Q: What chemical problem does this site on TsaE, the tRNA threonylcarbamoyladenosine biosynthesis protein from Lactobacillaceae, pose for a binder?

A: It mixes exposed hydrophobic side chains with charged ones, and much of it is loop. A binder has to cover the greasy parts while leaving nearby polar groups either a partner or access to water.

Q: The target sequence is: MIVNSESVETTQKLAKTLAQLVTPGTTILLHGDLGAGKTTFTQGFARALGIKRPVKSPTFTLVREYQTPEFMLYHLDVYRLGEEGGADDLGLAEYFNPESVSLVEWSEFIQPDLPSDVLNVTLTRTDTHDQIDQRKIEVTATGSHSQQILNQLEQTYGIDD

The starting design, a 78-residue minibinder, is: GELEKLIARFEYAAYYFSWQLLRYKRRARNSKDKELKASLEEGKENIFYFIDDADKIDKEGAIKYHEEILAKIKKLLQ

Modelled complex:
């Protein structure tokens, strides 16, 4: 599924739609360079889950936990593990469990801990001088749980690839 | 300057504390020790204070307090 987003509002609308479809056991991997819109997406996603406080990437704290009405949301930013190492000692695979939802930034640094069934959300800058918020957002799935969510997203969001 | 150095120390301390807390949480995952679980929860809540109010806190005091929490957790794990 590919969405060409022209604005922050469009990026957050996609994030909101996905948030309404996820169920316990969902793992979402966010991909994109600095400034690609991962924070914008995350804020829309978390707000749609009923998280009222501002959400920031847990760059210093690695993991932040949020209680939603339906499940725990785990937000992981593991960028510093790529620089510092020591991921093997943390048991991060326990965050990817059947009762919770996880949103992971910089997941390449914890590849051995990741489940095989994931949603991949890739944000790429396509901005121009006159359209600074333009992004390409690609959503792909591996595994049956994530593929079912992706199928529902495609039907609900109403966007053809 | 001295402020930039303190901020850098604070950010690294927050990361190191978070990393150690995750390690200790893993080691304690099967523990029924209530004091250990409470200390792990206290450490977790303090990390969120770092994120939410970093510009408003006594950074040196926060570093020292985190070190004390980690030392307590380590003793309880022995």
């Amino acid at each position: 599924m590919i969405v060409n987003s022209e604005s922050v509002e469009t990026t957050q609308k996609l994030a909101k739609t996905l948030a309404q479809l996820v169920t316990p056991g969902t793992t979402i991997l966010l991909h994109g360079d600095l400034g690609a819109g991962k924070t914008t997406f995350t804020q829309g996603f978390a707000r749609a889950l009923g998280i009222k406080r501002p959400v920031k990437s847990p760059t210093f704290t690695l993991v932040r936990e949020y209680q939603t009405p339906e499940f725990m949301l785990y937000h992981l930013d593991v960028y510093r593990l790529g620089e510092e190492g020591g991921a093997d000692d943390l048991g991060l695979a326990e965050y990817f469990n059947p009762e919770s939802v996880s949103l992971v930034e910089w997941s390449e640094f914890i590849q051995p801990d990741l489940p095989s069934d994931v949603l991949n959300v890739t944000l790429t800058r396509t901005d121009t001088h006159d359209q600074i918020d333009q992004r390409k957002i690609e959503v792909t799935a591996t595994g049956s749980h994530s593929q079912q969510i992706l199928n529902q997203l495609e039907q609900t969001y109403g966007i053809d690839d | 300057g001295e402020l930039e150095k303190l901020i850098a120390r604070f950010e690294y301390a927050a990361y190191y504390f978070s990393w150690q807390l995750l390690r200790y949480k893993r080691r304690a995952r099967n523990s029924k020790d209530k004091e250990l679980k409470a200390s792990l929860e206290e450490g977790k809540e303090n990390i969120f204070y770092f994120i939410d109010d970093a510009d408003k806190i006594d950074k040196e005091g926060a570093i020292k307090y985190h070190e004390e929490i980690l030392a307590k957790i380590k003793k309880l794990l022995q």

How are its variants compared?

A: All structures and outcomes here are computed from models of the complex, not measured. Each step modifies the current lead, the best design so far.

Q: What does Phe48Trp do on the binder's second helix?

A: Predicted binding is essentially unchanged. Phenylalanine lies against target Arg64, and the larger indole also reaches target Arg53, while binder Tyr15 picks up target Leu81. The added contact brings no clear benefit, so Phe48 stays.

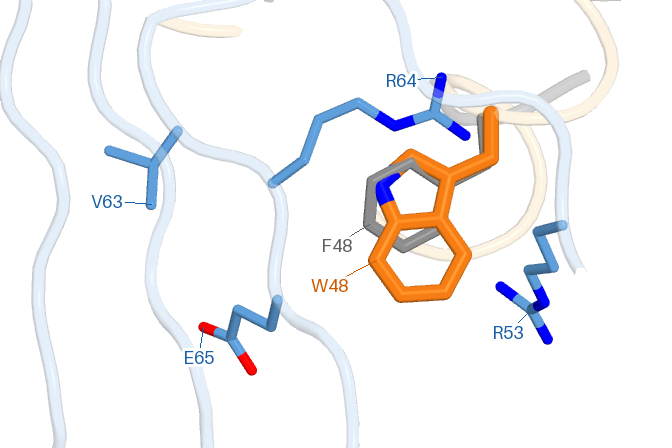
Phe48Trp, with the old side chain in gray, the new one in orange, and target Arg53, Val63, Arg64 and Glu65 in blue. Throughout, dashed lines are the polar contacts of just the one model drawn; the discussion ignores those that don't recur across predictions.

Q: And Glu11Met + Tyr12Lys, on the first helix?

A: Predicted binding is greatly reduced, and the pair is dropped. Glu11 rests on target Phe60, while Tyr12 only grazes target Arg80 and Glu84. The variant has no reliably modelled placement, so its contacts are unknown, and neither change can be blamed alone.

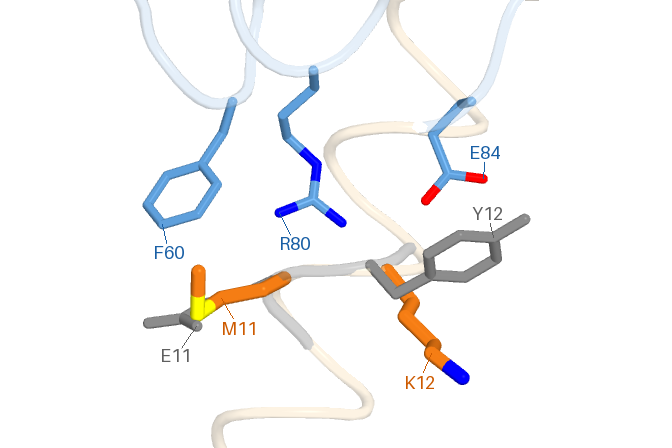
Glu11Met + Tyr12Lys, overlaid on the current lead's pose, beside target Phe60, Arg80 and Glu84.

Q: How does Tyr15Arg fare, a turn further along?

A: It is predicted to diminish binding. Tyr15 lies against target Leu62, Arg80 and Glu84, and its backbone hydrogen-bonds to that of target Phe60. The arginine variant's position is uncertain, but losing the ring's broad packing surface is a plausible cost. Tyrosine stays.

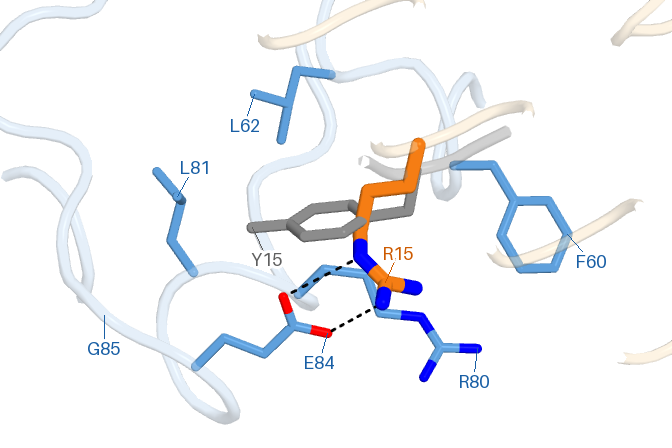
Tyr15Arg among target Phe60, Leu62, Arg80 and Glu84.

Q: What about Arg23Asn, later in that helix?

A: Predicted binding stays about level. Arginine lies across target Asp89 and Leu90, whereas asparagine hydrogen-bonds to the Asp89 backbone. Binder Trp19 gains contact with Asp89, but binder Arg26 loses its hydrogen bond to the backbone of target Asp88. These shifts may cancel, and Arg23 is retained.

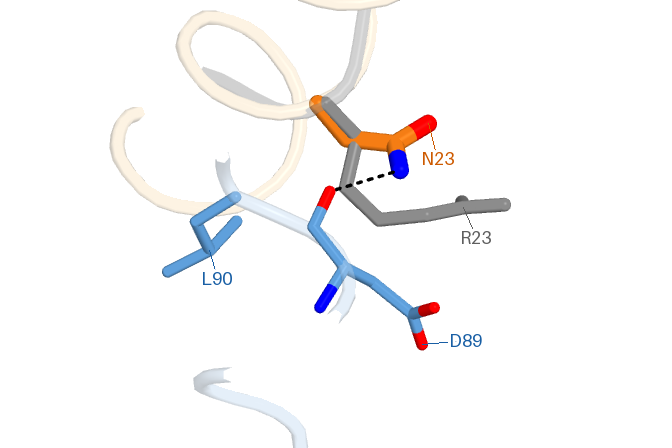
Arg23Asn beside target Asp89 and Leu90.

Q: What happens with Trp19Leu + Phe48Trp, one change on each helix?

A: Together they leave predicted binding about the same, and neither is adopted. Leu19 keeps tryptophan's contacts with target Leu62 and Leu90 but loses the packing and backbone hydrogen bond at target Gly86. Trp48 spreads beyond target Arg64 to Pro58, Thr61 and Val63. Elsewhere in the binder, Arg23 takes up a bond to the Gly86 backbone, Tyr15 reaches target Leu81, and Arg26 releases target Asp88. Leucine may be an adequate hydrophobic substitute, or the gains may mask its cost.

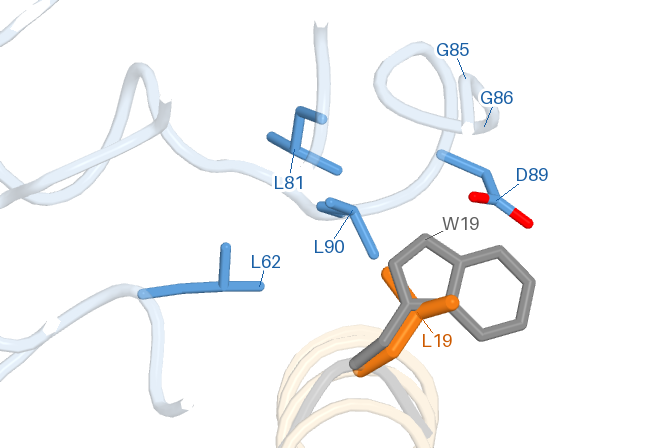
Trp19Leu near target Leu62, Gly86 and Leu90.

Q: And Glu11Met + Leu22Phe, both on the first helix?

A: This pair is predicted to diminish binding sharply and is set aside. Leu22 nestles among target Leu62, Val63, Leu90 and Tyr95, where a rigid ring might be crowded, though there is no trustworthy model of the variant to check. Glu11Met, next to target Phe60, also belongs to the earlier damaging pair and could be responsible.

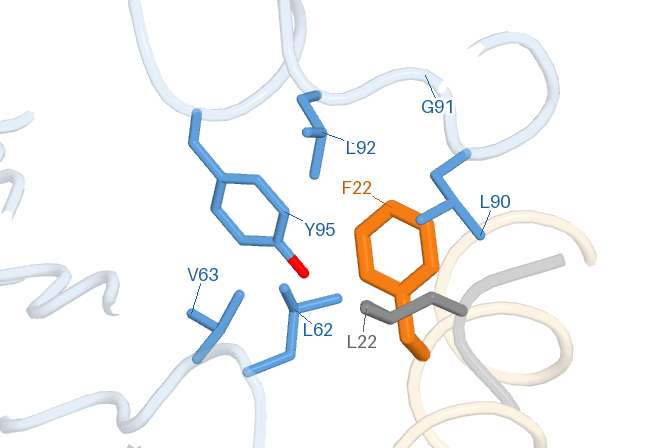
Leu22Phe among target Leu62, Val63, Leu90 and Tyr95.

Q: What does Tyr15Met give?

A: Predicted binding is reduced, so Tyr15 remains. The variant cannot be placed with confidence. Methionine is hydrophobic but narrow and flexible, which suggests that greasiness alone cannot replace a flat ring against target Leu62 and Arg80.

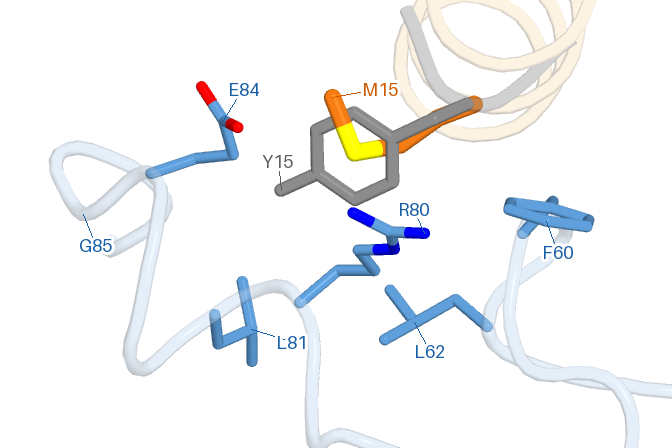
Tyr15Met with target Phe60, Leu62, Arg80 and Glu84.

Q: How about Arg26Val, toward the end of the first helix?

A: Predicted binding is improved, and this becomes the current lead. Arginine touches target Gly91 and bonds to the Asp88 backbone; valine instead sits on target Leu90. A compact nonpolar group may cover that leucine without the cost of immobilizing a long, charged chain. Its binder neighbors adjust too: Lys25 trades a salt bridge with target Glu65 for a hydrogen bond to target Tyr95, Leu22 leaves target Val63, and Arg23 leaves target Asp89.

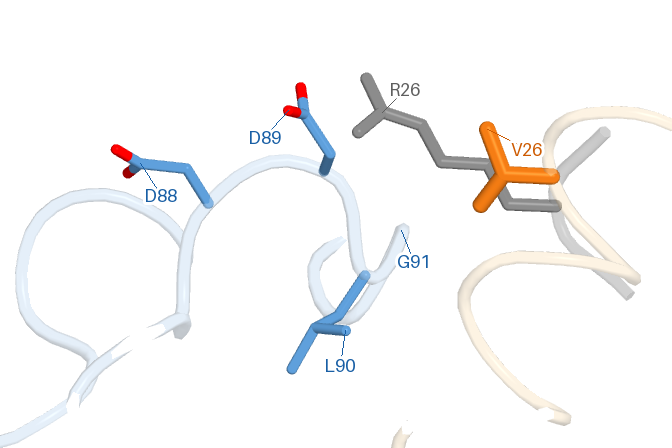
Arg26Val beside target Asp88, Asp89, Leu90 and Gly91.

Q: With Val26 in place, what does Trp19Asp do?

A: It is predicted to diminish binding severely, so Trp19 is kept. The indole covers target Leu90 and hydrogen-bonds to the Gly86 backbone. No dependable arrangement emerges for aspartate, but it probably removes that cover and puts a charge where shedding water is costly.

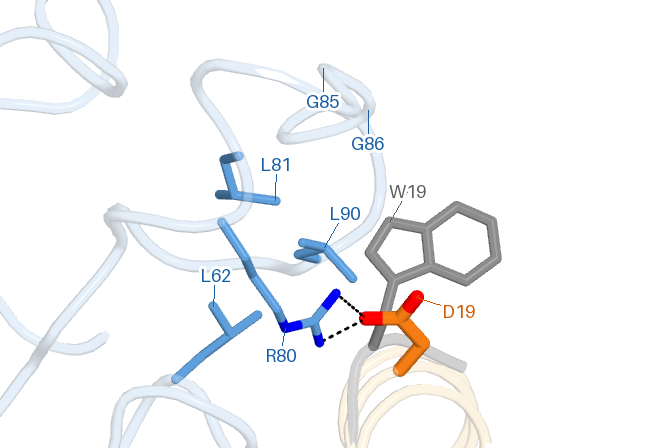
Trp19Asp near target Leu62, Gly86 and Leu90.

Q: What comes of Arg29Lys + Phe48Glu?

A: Predicted binding is much reduced, and both are discarded. Arg29, on the first helix, forms a salt bridge with target Glu94, and Phe48 leans on target Arg64. Lysine preserves the charge, while glutamate swaps a ring for an acid, making it the likelier culprit. Still, the changes come together and the variant's geometry is unresolved.

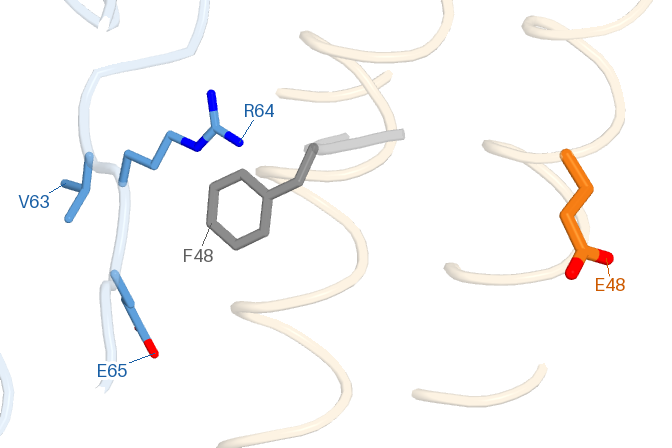
Phe48Glu, overlaid on the current lead's pose, with target Val63, Arg64 and Glu65.

Q: And Ile51Ala, on the second helix?

A: Predicted binding is practically unchanged. Isoleucine touches target Thr61 and alanine hardly reaches it, so this contact seems to contribute little here. The current lead keeps Ile51.

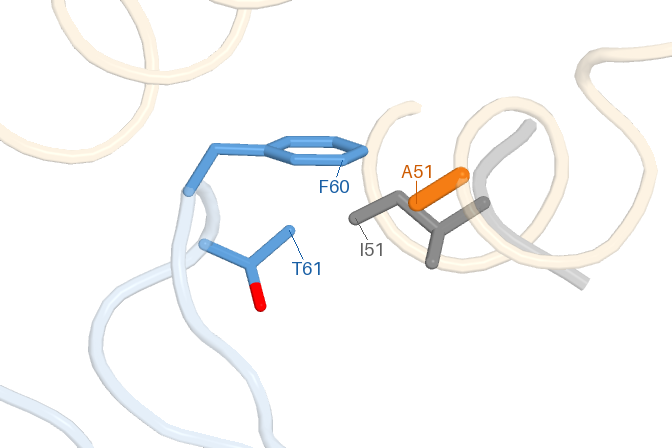
Ile51Ala beside target Phe60 and Thr61.

Q: What about Glu11Leu + Ala14Gln, on the first helix?

A: The pair is predicted to diminish binding greatly and is not kept. Glu11 contacts target Phe60, and Ala14 just brushes it. Glutamine might crowd that ring, or losing glutamate might matter; the modelled complex is too uncertain to say.

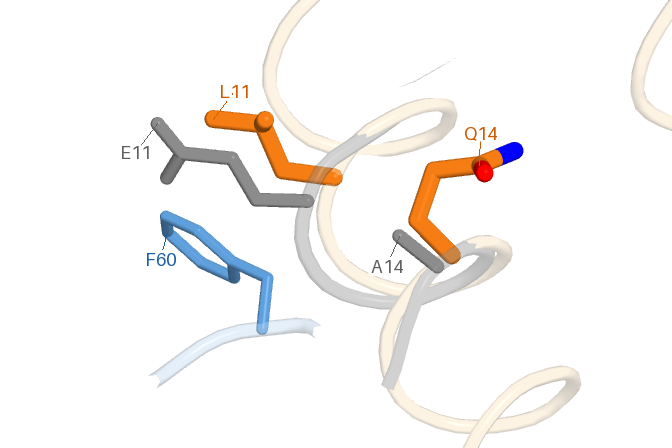
Glu11Leu + Ala14Gln next to target Phe60.

Q: How does Tyr12Glu + Ile47Phe turn out?

A: It is predicted to boost binding, and both changes enter the current lead. Glu12 forms a salt bridge with target Arg80, which tyrosine only skims. On the second helix, Phe47 rests on target Thr61 as isoleucine does, while binder Ala14 and Ile51 now settle against target Phe60. Charge pairing and closer packing could both contribute, and this step cannot separate them.

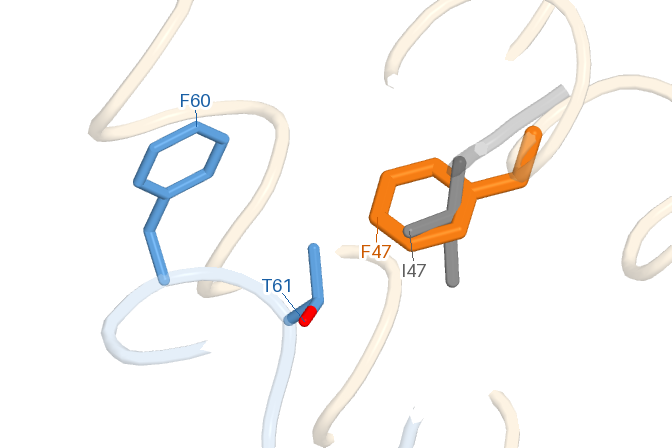
Ile47Phe beside target Phe60 and Thr61.

Q: What does Tyr15Gln do in this setting?

A: Predicted binding is reduced. Tyrosine spans target Phe60, Leu62 and Arg80, but glutamine holds only Phe60. Binder Trp19 moves its backbone-directed hydrogen bond from target Gly86 to Phe60 and meets target Arg80 and Leu81, perhaps filling the vacancy. The binder also loses Glu12's salt bridge and Val26's contact with target Leu90. The ring appears to help organize its neighbors, and it stays.

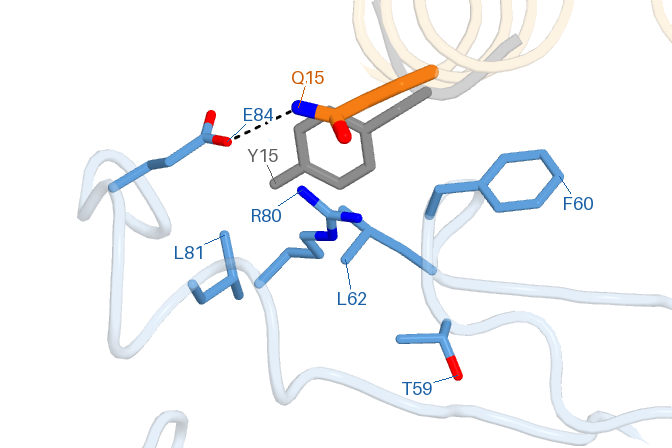
Tyr15Gln among target Phe60, Leu62, Arg80 and Leu81.

Q: And Phe47Ser?

A: That change is predicted to diminish binding, so Phe47 is retained. Serine makes no lasting contact with the target, probably being too short to cover Thr61 as the ring does. Binder Lys44 also loses its packing against target Glu65.

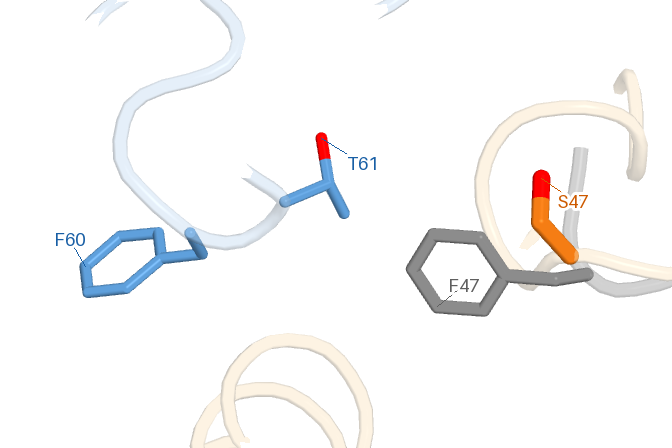
Phe47Ser near target Phe60 and Thr61.

Q: What follows from reversing a charge with Glu11Lys?

A: Predicted binding is reduced, and Glu11 stays. Lysine still touches target Phe60, but binder Ala14, Tyr15 and Ile51 all lose contact with it. Position 11 may therefore influence how that ring is seated, though the contacts do not show why glutamate is preferred.

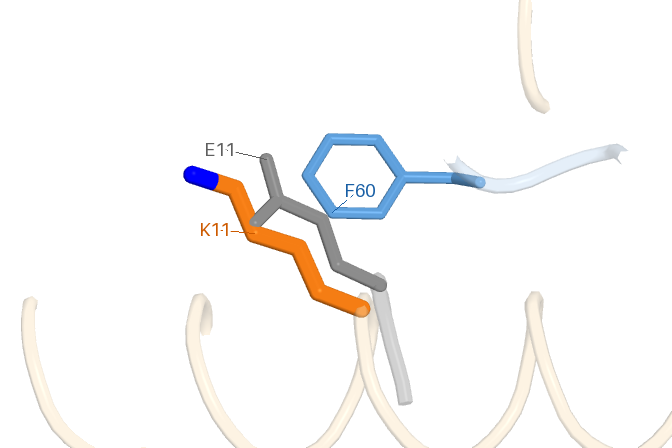
Glu11Lys next to target Phe60.

Q: How about Ser18Gln, in the middle of the first helix?

A: Predicted binding is improved, making this the current lead. Serine touches target Thr61 and hydrogen-bonds to its backbone. Glutamine instead bonds to the backbone of target Leu62 and Val63 and lies against Leu62. Its longer reach and its amide, which can both donate and accept hydrogen bonds, seem well suited to this exposed backbone. Binder Trp19 gains packing at target Gly86, although binder Leu22 loses Leu62 and binder Lys25 loses its bond to target Tyr95.

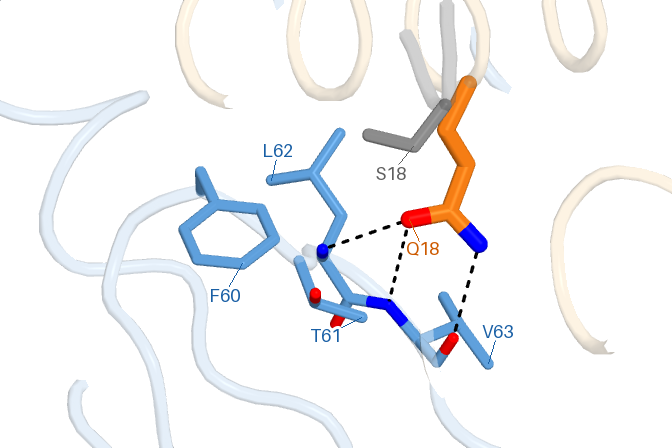
Ser18Gln along target Phe60, Thr61, Leu62 and Val63.

Q: What does Glu12Phe + Asp52Glu do?

A: It is predicted to diminish binding, and neither change is carried forward. Phe12 gives up the salt bridge with target Arg80 and scarcely meets the surface. On the second helix, Asp52 pairs with both target Arg53 and Arg64, whereas the longer glutamate engages only Arg53. Either lost bridge could explain the result, despite a new contact between binder Tyr15 and target Glu84.

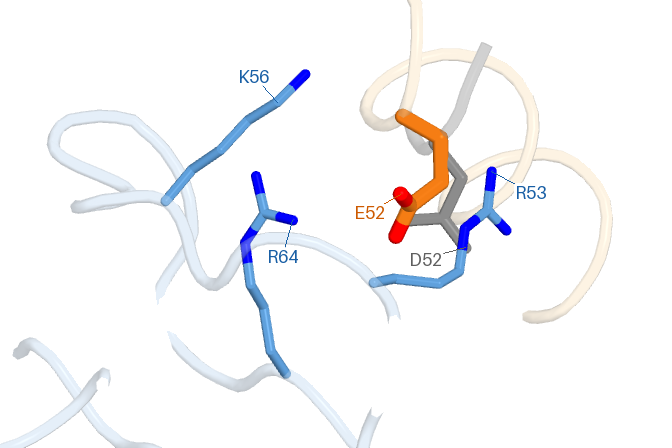
Asp52Glu with target Arg53, Lys56 and Arg64.

Q: And Arg23Ile?

A: Predicted binding is reduced, so arginine remains. Both side chains lie against target Leu90, and the contacts do not explain the difference.

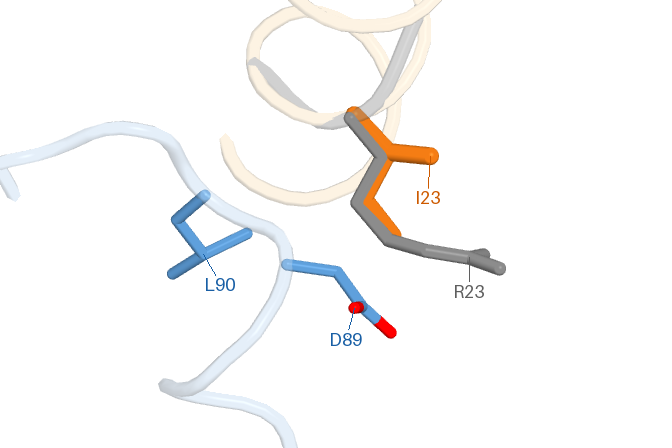
Arg23Ile beside target Asp89 and Leu90.

Q: Which design ranks highest overall?

A: The one carrying Tyr12Glu + Ser18Gln + Arg26Val + Ile47Phe. Its predicted binding is greatly improved over the start, and its interface is modelled with confidence.

Its sequence is: GELEKLIARFEEAAYYFQWQLLRYKVRARNSKDKELKASLEEGKENFFYFIDDADKIDKEGAIKYHEEILAKIKKLLQ

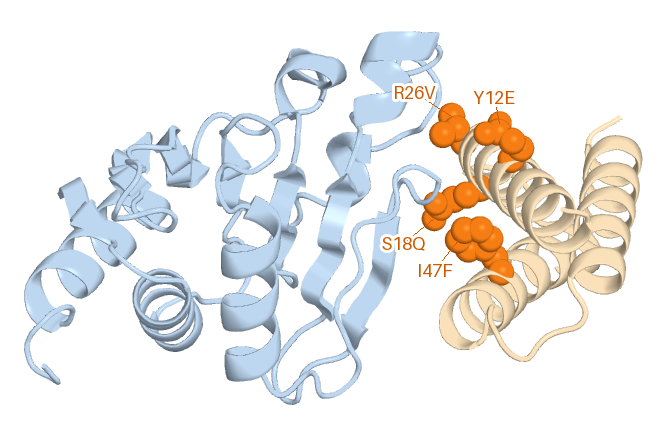
The whole final complex, with the target in pale blue, the binder in pale orange, and side chains that differ from the start as orange spheres.

Q: What does this target want from a binder?

A: The predictions favor a hydrophobic center with well-matched polar partners. On the binder's first helix, that means an aromatic Tyr15 against target Phe60, Leu62 and Arg80, with Trp19, Leu22 and a compact Val26 around target Leu90. Gln18 supplies an amide that reaches the backbone of target Leu62 and Val63. On the second helix, the favored design sets Phe47 over target Thr61 and Phe48 against target Arg64. Its charges complement the target's: binder Glu12 pairs with Arg80, binder Asp52 with Arg53 and Arg64, and binder Lys44 with Glu65.

On the binder, the predictions argue against replacing Tyr15 with a flexible chain, or placing aspartate at 19, serine at 47, lysine at 11 or isoleucine at 23. Extra bulk at 14 or 22, an acid at 48, phenylalanine at 12 and a longer acid at 52 are also suspect, though only from paired changes. Enlarging Phe48 or trimming Ile51 makes little predicted difference, so the fit of a side chain to its particular patch appears to matter more than how much of the target it touches.